Nanobody design against a Thermoprotei uracil phosphoribosyltransferase

The target was uracil phosphoribosyltransferase from Thermoprotei, an enzyme of pyrimidine salvage. Its binding site combined the N-terminal strand and flanking loops with a helix and strand from near the C-terminus.

Target sequence: MPLFVLSKPITLHFLTQLRSKNTDQITFRKTLVRLGRIIGYEILNMLDYNIIEVETPLGVKAKGVYIYDLENIVIISILRAATPLVEGLLKALPTARLGVIAASRKETQVNLGYPKEMEVEIFYNKIPEINIKDNVIIADPMIATASTMLKALNIIKDKKPKRIFIVSIIISEYGLKRILESYPDVNIITVSIDPELDNRGYILPGLGDAGDRAFG

Starting nanobody sequence: QVQLVESGGGLVQAGGSLRLSCAASGSLSDFLMVGWYRQAPGKQRELVAAIIGARLEYYADSVKGRFTISRGNAKNTVYLQMNSLSVEDTAVYYCAAIGYGGVNIFAADNENAYWGQGTQVTVSS

Modelled complex:
Amino acid sequence: MPLFVLSKPITLHFLTQLRSKNTDQITFRKTLVRLGRIIGYEILNMLDYNIIEVETPLGVKAKGVYIYDLENIVIISILRAATPLVEGLLKALPTARLGVIAASRKETQVNLGYPKEMEVEIFYNKIPEINIKDNVIIADPMIATASTMLKALNIIKDKKPKRIFIVSIIISEYGLKRILESYPDVNIITVSIDPELDNRGYILPGLGDAGDRAFG
Amino acid sequence: QVQLVESGGGLVQAGGSLRLSCAASGSLSDFLMVGWYRQAPGKQRELVAAIIGARLEYYADSVKGRFTISRGNAKNTVYLQMNSLSVEDTAVYYCAAIGYGGVNIFAADNENAYWGQGTQVTVSS
Repeated sequence: MPLFVLSKPITLHFLTQLRSKNTDQITFRKTLVRLGRIIGYEILNMLDYNIIEVETPLGVKAKGVYIYDLENIVIISILRAATPLVEGLLKALPTARLGVIAASRKETQVNLGYPKEMEVEIFYNKIPEINIKDNVIIADPMIATASTMLKALNIIKDKKPKRIFIVSIIISEYGLKRILESYPDVNIITVSIDPELDNRGYILPGLGDAGDRAFG
Repeated sequence: QVQLVESGGGLVQAGGSLRLSCAASGSLSDFLMVGWYRQAPGKQRELVAAIIGARLEYYADSVKGRFTISRGNAKNTVYLQMNSLSVEDTAVYYCAAIGYGGVNIFAADNENAYWGQGTQVTVSS
């Protein structure tokens, strides 16, 4: 089961900035971009590569590596909070093609509170062509109930890509369990696994609402 | 750093039960994961059960419903209750604690993993 918790000092330093209530909007966005770039480099280390030779300006060959999967990357942004995270991913994966998915709570369940297995509806879906050579990265900085992510995974799994990566900054224990049970073959990359959801579906301790903190 | 010592292994007849204990030299509550791996002869070490974060329990499909992982009250102990044992459960069982600073928390070569020496579980038919 491929679960990656990026818990090195630099990623935890940036996570601390995101968590702090005192971090302003510009710093919050920039920190998400920096984390996205770091995560993108970690994904590169998981991709397939060839051993190659290159000739230096001195006319001598050196052994090297070429990550050929780099040319077959699709990034799916879960709007709106993933936007700066995906900007960072694109810095590490500049040839990646980009898609977007937006979802909202289904209107048919009124006045019943905020259930952990919340029903969501995808109301916008614009993704590029995906085939068996593609590595697909689905990015959402906060995975709370995982309801949106599970629907996105269902769409992407049907296209039979080479690999699926989930990228988050914080995933709840509840959301993680749901993904592991339904999609055990997906690569999950996060900085933190947080223990709780509140009755509104917010991750605790979390960092608040990432969309509001990044954009207002 | 933490030192981990497993106990409770031994010989048991198929259908029987064993309870493994892992005693840590310090608190396990600050680790990203604490859990149990096993390695059968000629096979790779595999994750059996874990507590991820505060309370998320994970079980390999081969042991779901038969094994239960739990923490001790003193925060320095982890248990594996193994019920309905079969010969396929015969292995050396290892306690592990996965700290911060690693990348793949499930990898056996995680640089921030602390391992016990292992305890043999043998299930006879």

Residues are numbered sequentially along each chain, without an antibody numbering scheme. Initially, the binder's CDR3 lay along target residues M1 to K8, while CDR2 met target E173, L176 and K177 on the helix, along with P195 and E196. All structures and binding effects here were computed, and experiments might show something different. Each round was compared with the template, the best design up to that point.

Round 1 changed R to I at position 55 in CDR2. The arginine had formed a salt bridge with target E196 and hydrogen bonded to the P195 backbone, while its own backbone bonded to E173. By the model's reckoning, the variant was a weaker binder, and it was dropped. Only the E173 bond survived at this position, suggesting that the site needed polar contacts that isoleucine could not supply.

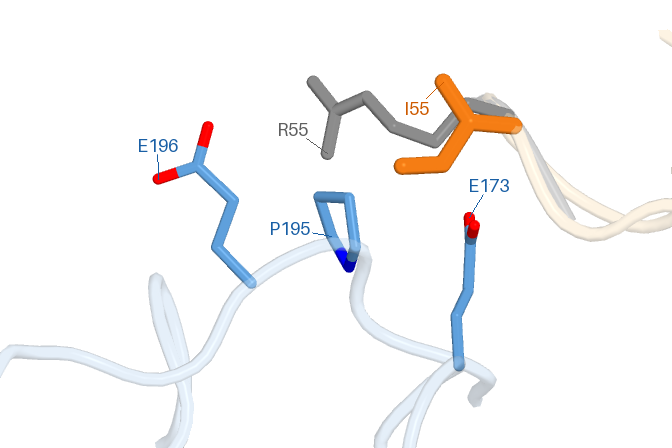
R to I at position 55, with the old side chain gray, the new one orange, and target E173, P195 and E196 blue. Each close-up shows one of several predicted models, with close polar atoms joined by dashes; the text goes by what most predictions agree on, which may be fewer bonds.

Round 2 changed G to K at position 101 in CDR3, where the glycine backbone had hydrogen bonded to target S7. With lysine in place, the nanobody was predicted to bind more loosely, so glycine stayed. Lysine only grazed target V5 and S7, and binder V103 lost its backbone bond to target V5. The long side chain may have disturbed the loop's fit.

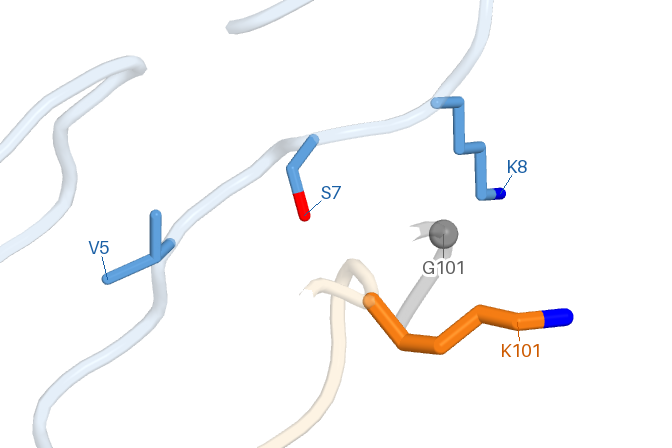
G to K at position 101, beside target V5, S7 and K8.

Round 3 changed G to N at position 101, replacing the same glycine bonded to target S7. After this replacement, the nanobody was expected to bind about as before, and the template stood. Asparagine kept a backbone bond to S7. Binder N104 gained a bond to the target L3 backbone, perhaps offsetting the one lost between binder V103 and target V5.

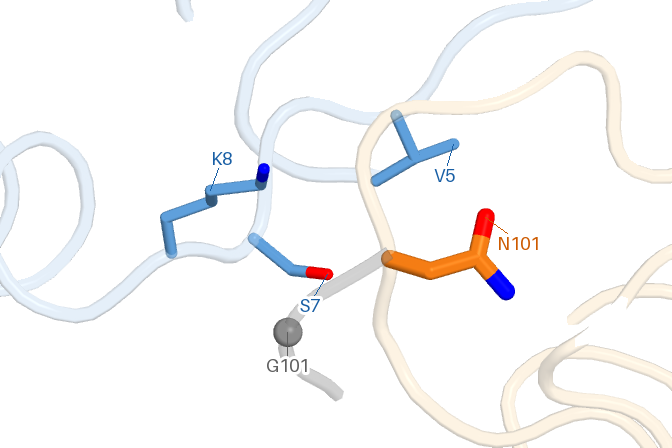
G to N at position 101, beside target V5, S7 and K8.

Round 4 changed Y to L at position 58 in CDR2, where the ring had rested against target M1. The prediction: essentially no change in binding, so tyrosine stayed. Leucine leaned on target L180 instead, apparently trading one hydrophobic contact for another.

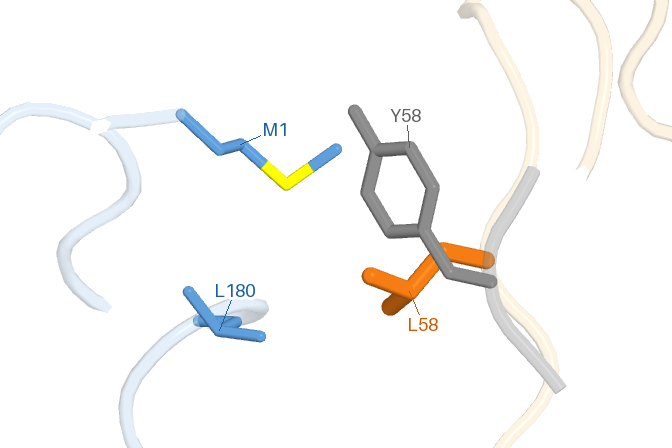
Y to L at position 58, with target M1 and L180.

Round 5 changed E to D at position 111 in CDR3, where glutamate had formed a salt bridge with target K8. The model rated the variant about as good a binder as the template, which was retained. The shorter aspartate made no lasting target contact, so the bridge probably contributed little.

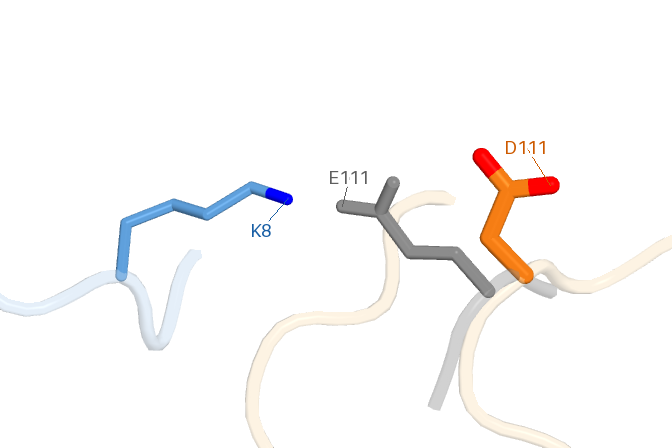
E to D at position 111, with target K8.

Round 6 changed I to T at position 52 in CDR2, where isoleucine had only brushed target E173, L176 and I193. With threonine there, predicted binding was far looser, and the replacement was discarded. The variant could not be placed reliably on the target, so its contacts offered no explanation. Isoleucine may have helped to hold CDR2 in shape.

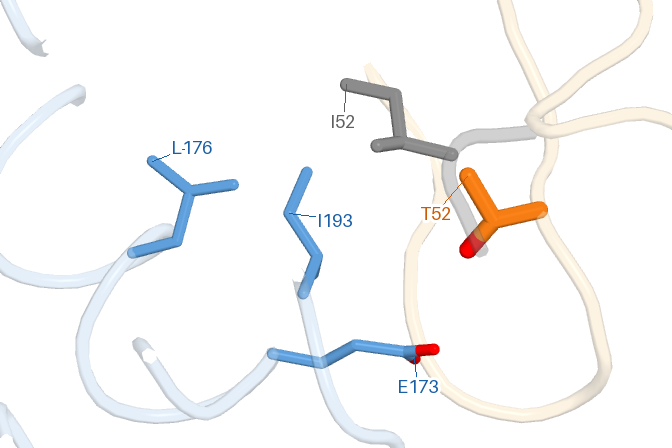
I to T at position 52, with the variant laid onto the earlier design's pose near target E173, L176 and I193.

Round 7 changed Y to A at position 100 in CDR3, where tyrosine had lain against target S7 and L12. After the replacement, the nanobody was expected to bind tighter, and it became the template. Alanine settled against target V5, and the loop's hydrogen bonds rearranged. Binder G102 paired with the target V5 backbone and binder N104 bonded to the target L3 backbone, while binder G101 and V103 lost their backbone pairings. Removing the ring may have let the loop sit more comfortably along the strand.

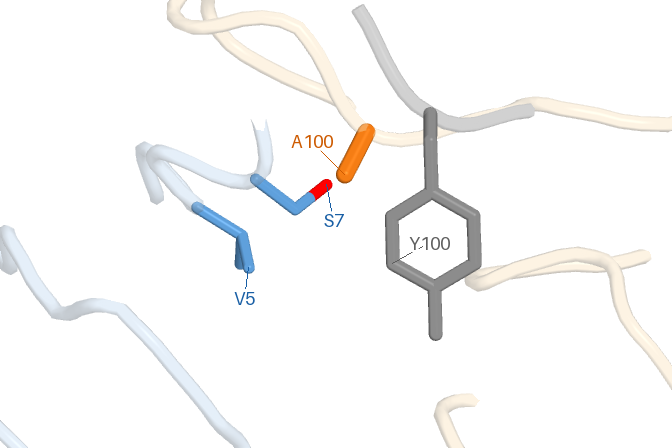
Y to A at position 100, with the old binder laid onto the new pose near target V5 and S7.

Round 8 changed A to R at position 100, where alanine had touched target V5. The computed result: about the same binding, so alanine stayed. Arginine reached target S7 and L12, as tyrosine had. Small size alone therefore seemed not to explain alanine's advantage, and a flexible chain may have fitted more easily than a rigid ring.

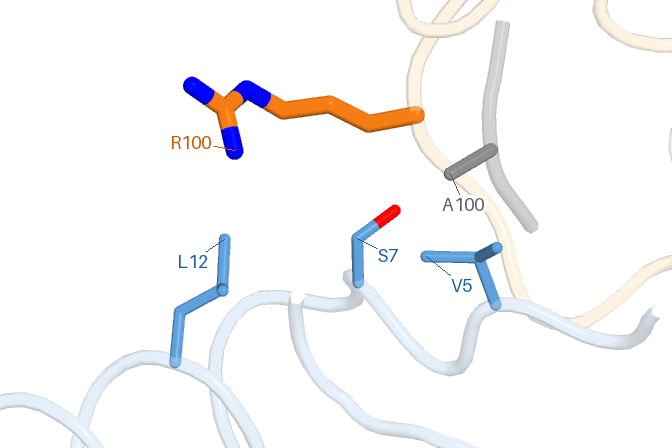
A to R at position 100, with target V5, S7 and L12.

Round 9 changed G to A at position 101, which in this template only skimmed target V5, S7 and K8. By the model's estimate, the variant bound about as well as the template, and glycine was kept. The alanine backbone bonded to target S7, and there appeared to be room for a methyl group.

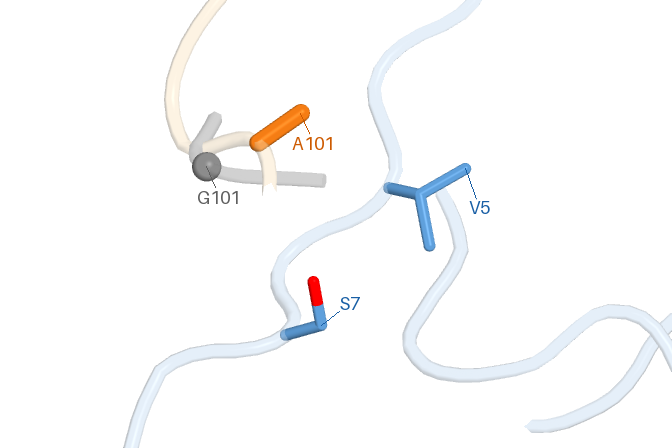
G to A at position 101, beside target V5 and S7.

Round 10 changed Y to V at position 58, where tyrosine still rested on target M1. Once valine was in place, the nanobody was predicted to bind more tightly, and this variant, also carrying A100, became the template. Valine made only slight contact with target L180, and binder G102 lost its backbone bond to target V5. The contacts did not explain the gain, or why leucine had been neutral in the earlier template.

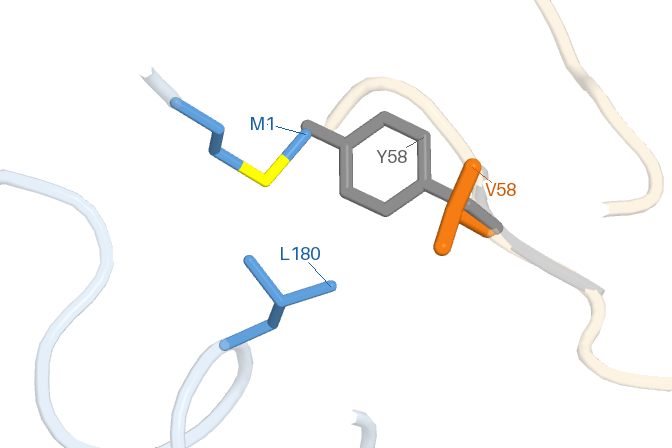
Y to V at position 58, with target M1 and L180.

Round 11 changed I to H at position 52, then in light contact with target L3, E173 and I193. After this replacement, binding was expected to be far looser, and isoleucine stayed. Histidine pressed against target E173 and I193, but binder A54 and R55 lost their backbone bonds to E173, and R55 also lost its bond to target P195. Together with the threonine result, this suggested that isoleucine positioned its neighbors for hydrogen bonding.

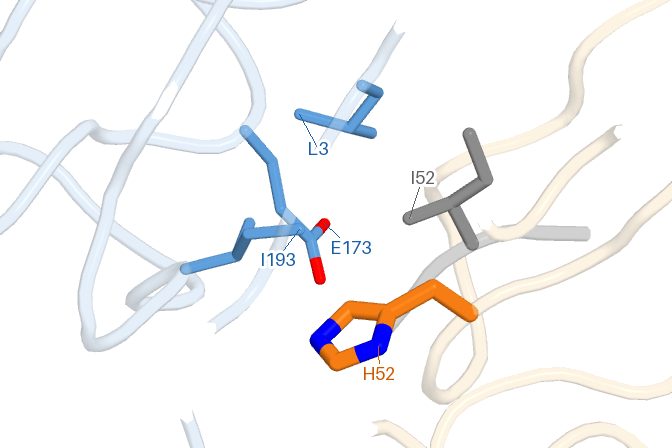
I to H at position 52, with target L3, E173 and I193.

Round 12 changed G to I at position 53 in CDR2, where glycine had scarcely met target E173. The prediction: a worse binder, which was set aside. Isoleucine added contact with target E173 and I193, so lost contacts were not the explanation. A branched hydrophobic group may have crowded the charged glutamate or strained the turn.

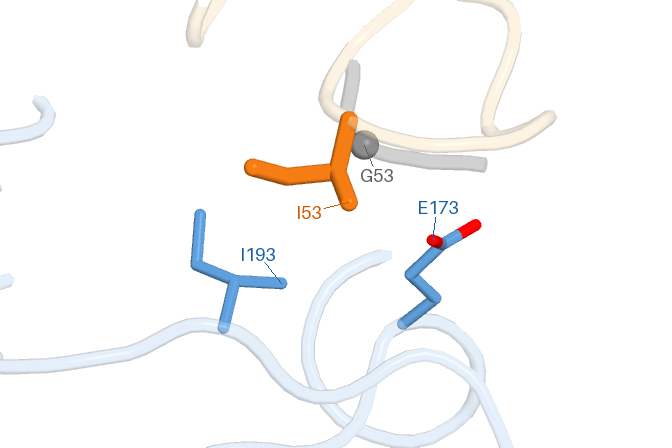
G to I at position 53, with target E173 and I193.

Round 13 changed G to Y at position 101, whose backbone by then paired with that of target V5. The model judged the variant a weaker binder than the template, which was kept. Tyrosine lay against target S7 and K8, but the backbone bond disappeared, and the ring's contacts apparently did not make up for it.

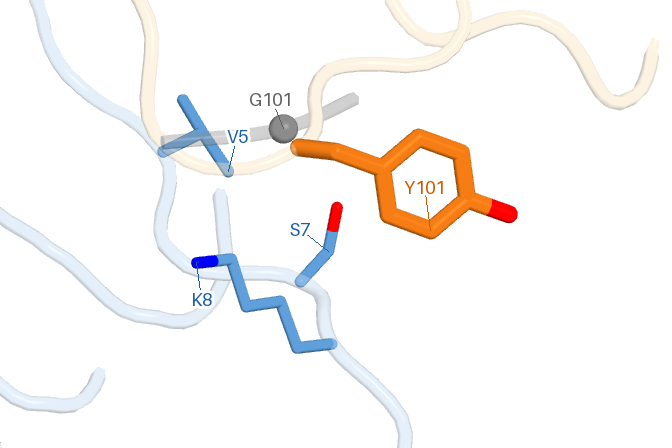
G to Y at position 101, beside target V5, S7 and K8.

Round 14 changed G to M at position 101, again replacing the glycine paired with target V5. With methionine installed, modelled binding was looser, and glycine remained. Methionine merely grazed target F4, and binder V103 bonded to the target L3 backbone in place of binder N104 and I105. The loop seemed to have slipped along the strand to accommodate a large side chain.

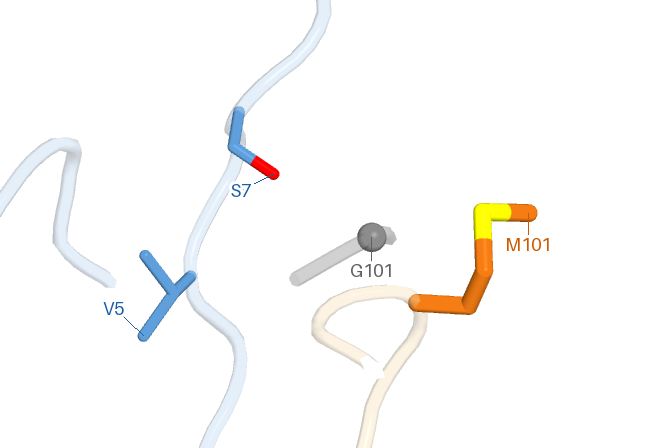
G to M at position 101, with target V5 and S7.

Round 15 changed L to I at position 56 in CDR2. Leucine had nestled against target E173, L176 and K177, with its backbone bonded to E173. After the replacement, the nanobody was expected to bind far more loosely, so leucine stayed. Isoleucine still touched target E173 and L176 but lost K177 and the hydrogen bond. Branching closer to the backbone probably spoiled the fit against the helix.

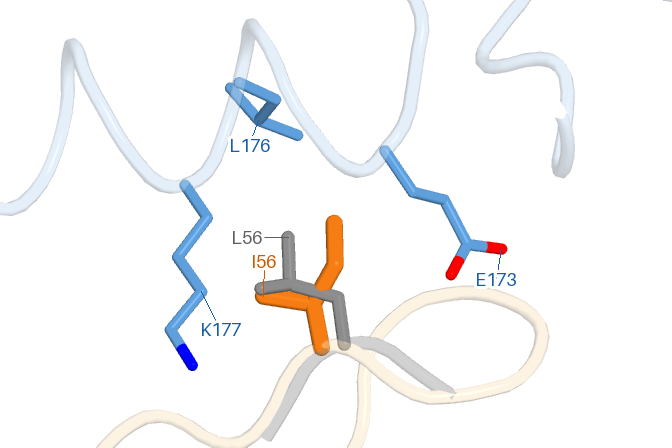
L to I at position 56, with target E173, L176 and K177.

Round 16 changed V to G at position 103 in CDR3, where valine had lightly touched target L3 and F4. The computed result: a better binder, which became the template. Glycine itself only brushed target L3, F4 and V5, but binder G101 regained its backbone bonds to target S7. Added flexibility may have let the loop follow the strand more closely.

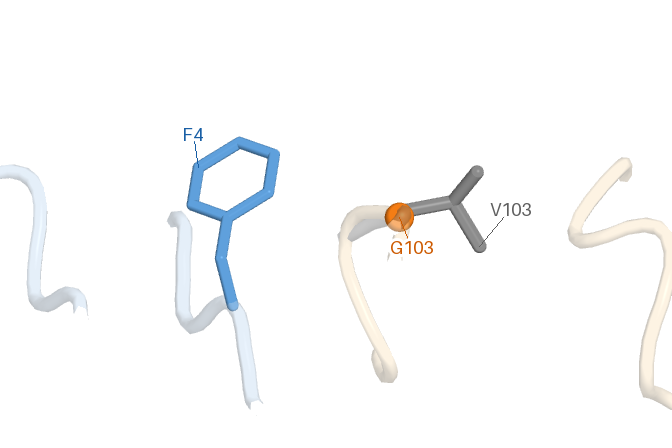
V to G at position 103, with target F4.

The best design combined Y to V at position 58, Y to A at position 100 and V to G at position 103. It was predicted to bind far better than the starting nanobody, with a confidently modelled interface.

Final sequence: QVQLVESGGGLVQAGGSLRLSCAASGSLSDFLMVGWYRQAPGKQRELVAAIIGARLEVYADSVKGRFTISRGNAKNTVYLQMNSLSVEDTAVYYCAAIGAGGGNIFAADNENAYWGQGTQVTVSS

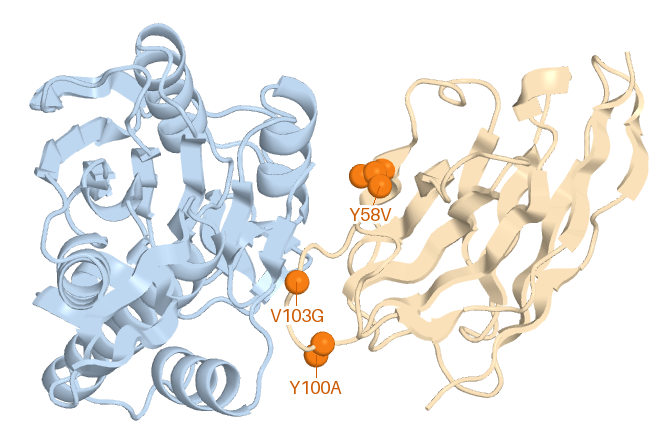
The final complex, with the target pale blue, the binder pale orange, and side chains that differ from the start as orange spheres.

Overall, the predictions favored a precisely shaped CDR2. The backbones of binder A54, R55 and L56 bonded to target E173, arginine at 55 reached target P195 and E196, and leucine at 56 fitted the helix. Binder I52 and G53 were worth keeping despite their light contacts, and valine did best at 58. Threonine or histidine at 52 and isoleucine at 53, 55 or 56 were replacements to avoid.

In CDR3, the predictions favored a loop that hydrogen bonded along the target's N-terminal segment, with binder G101 holding target S7, and binder N104, I105 and F106 covering target M1 to V5. The salt bridge from binder E111 appeared dispensable. Alanine or arginine suited position 100, and glycine suited 103. Position 101 tolerated alanine or asparagine, but the larger lysine, methionine and tyrosine all weakened predicted binding.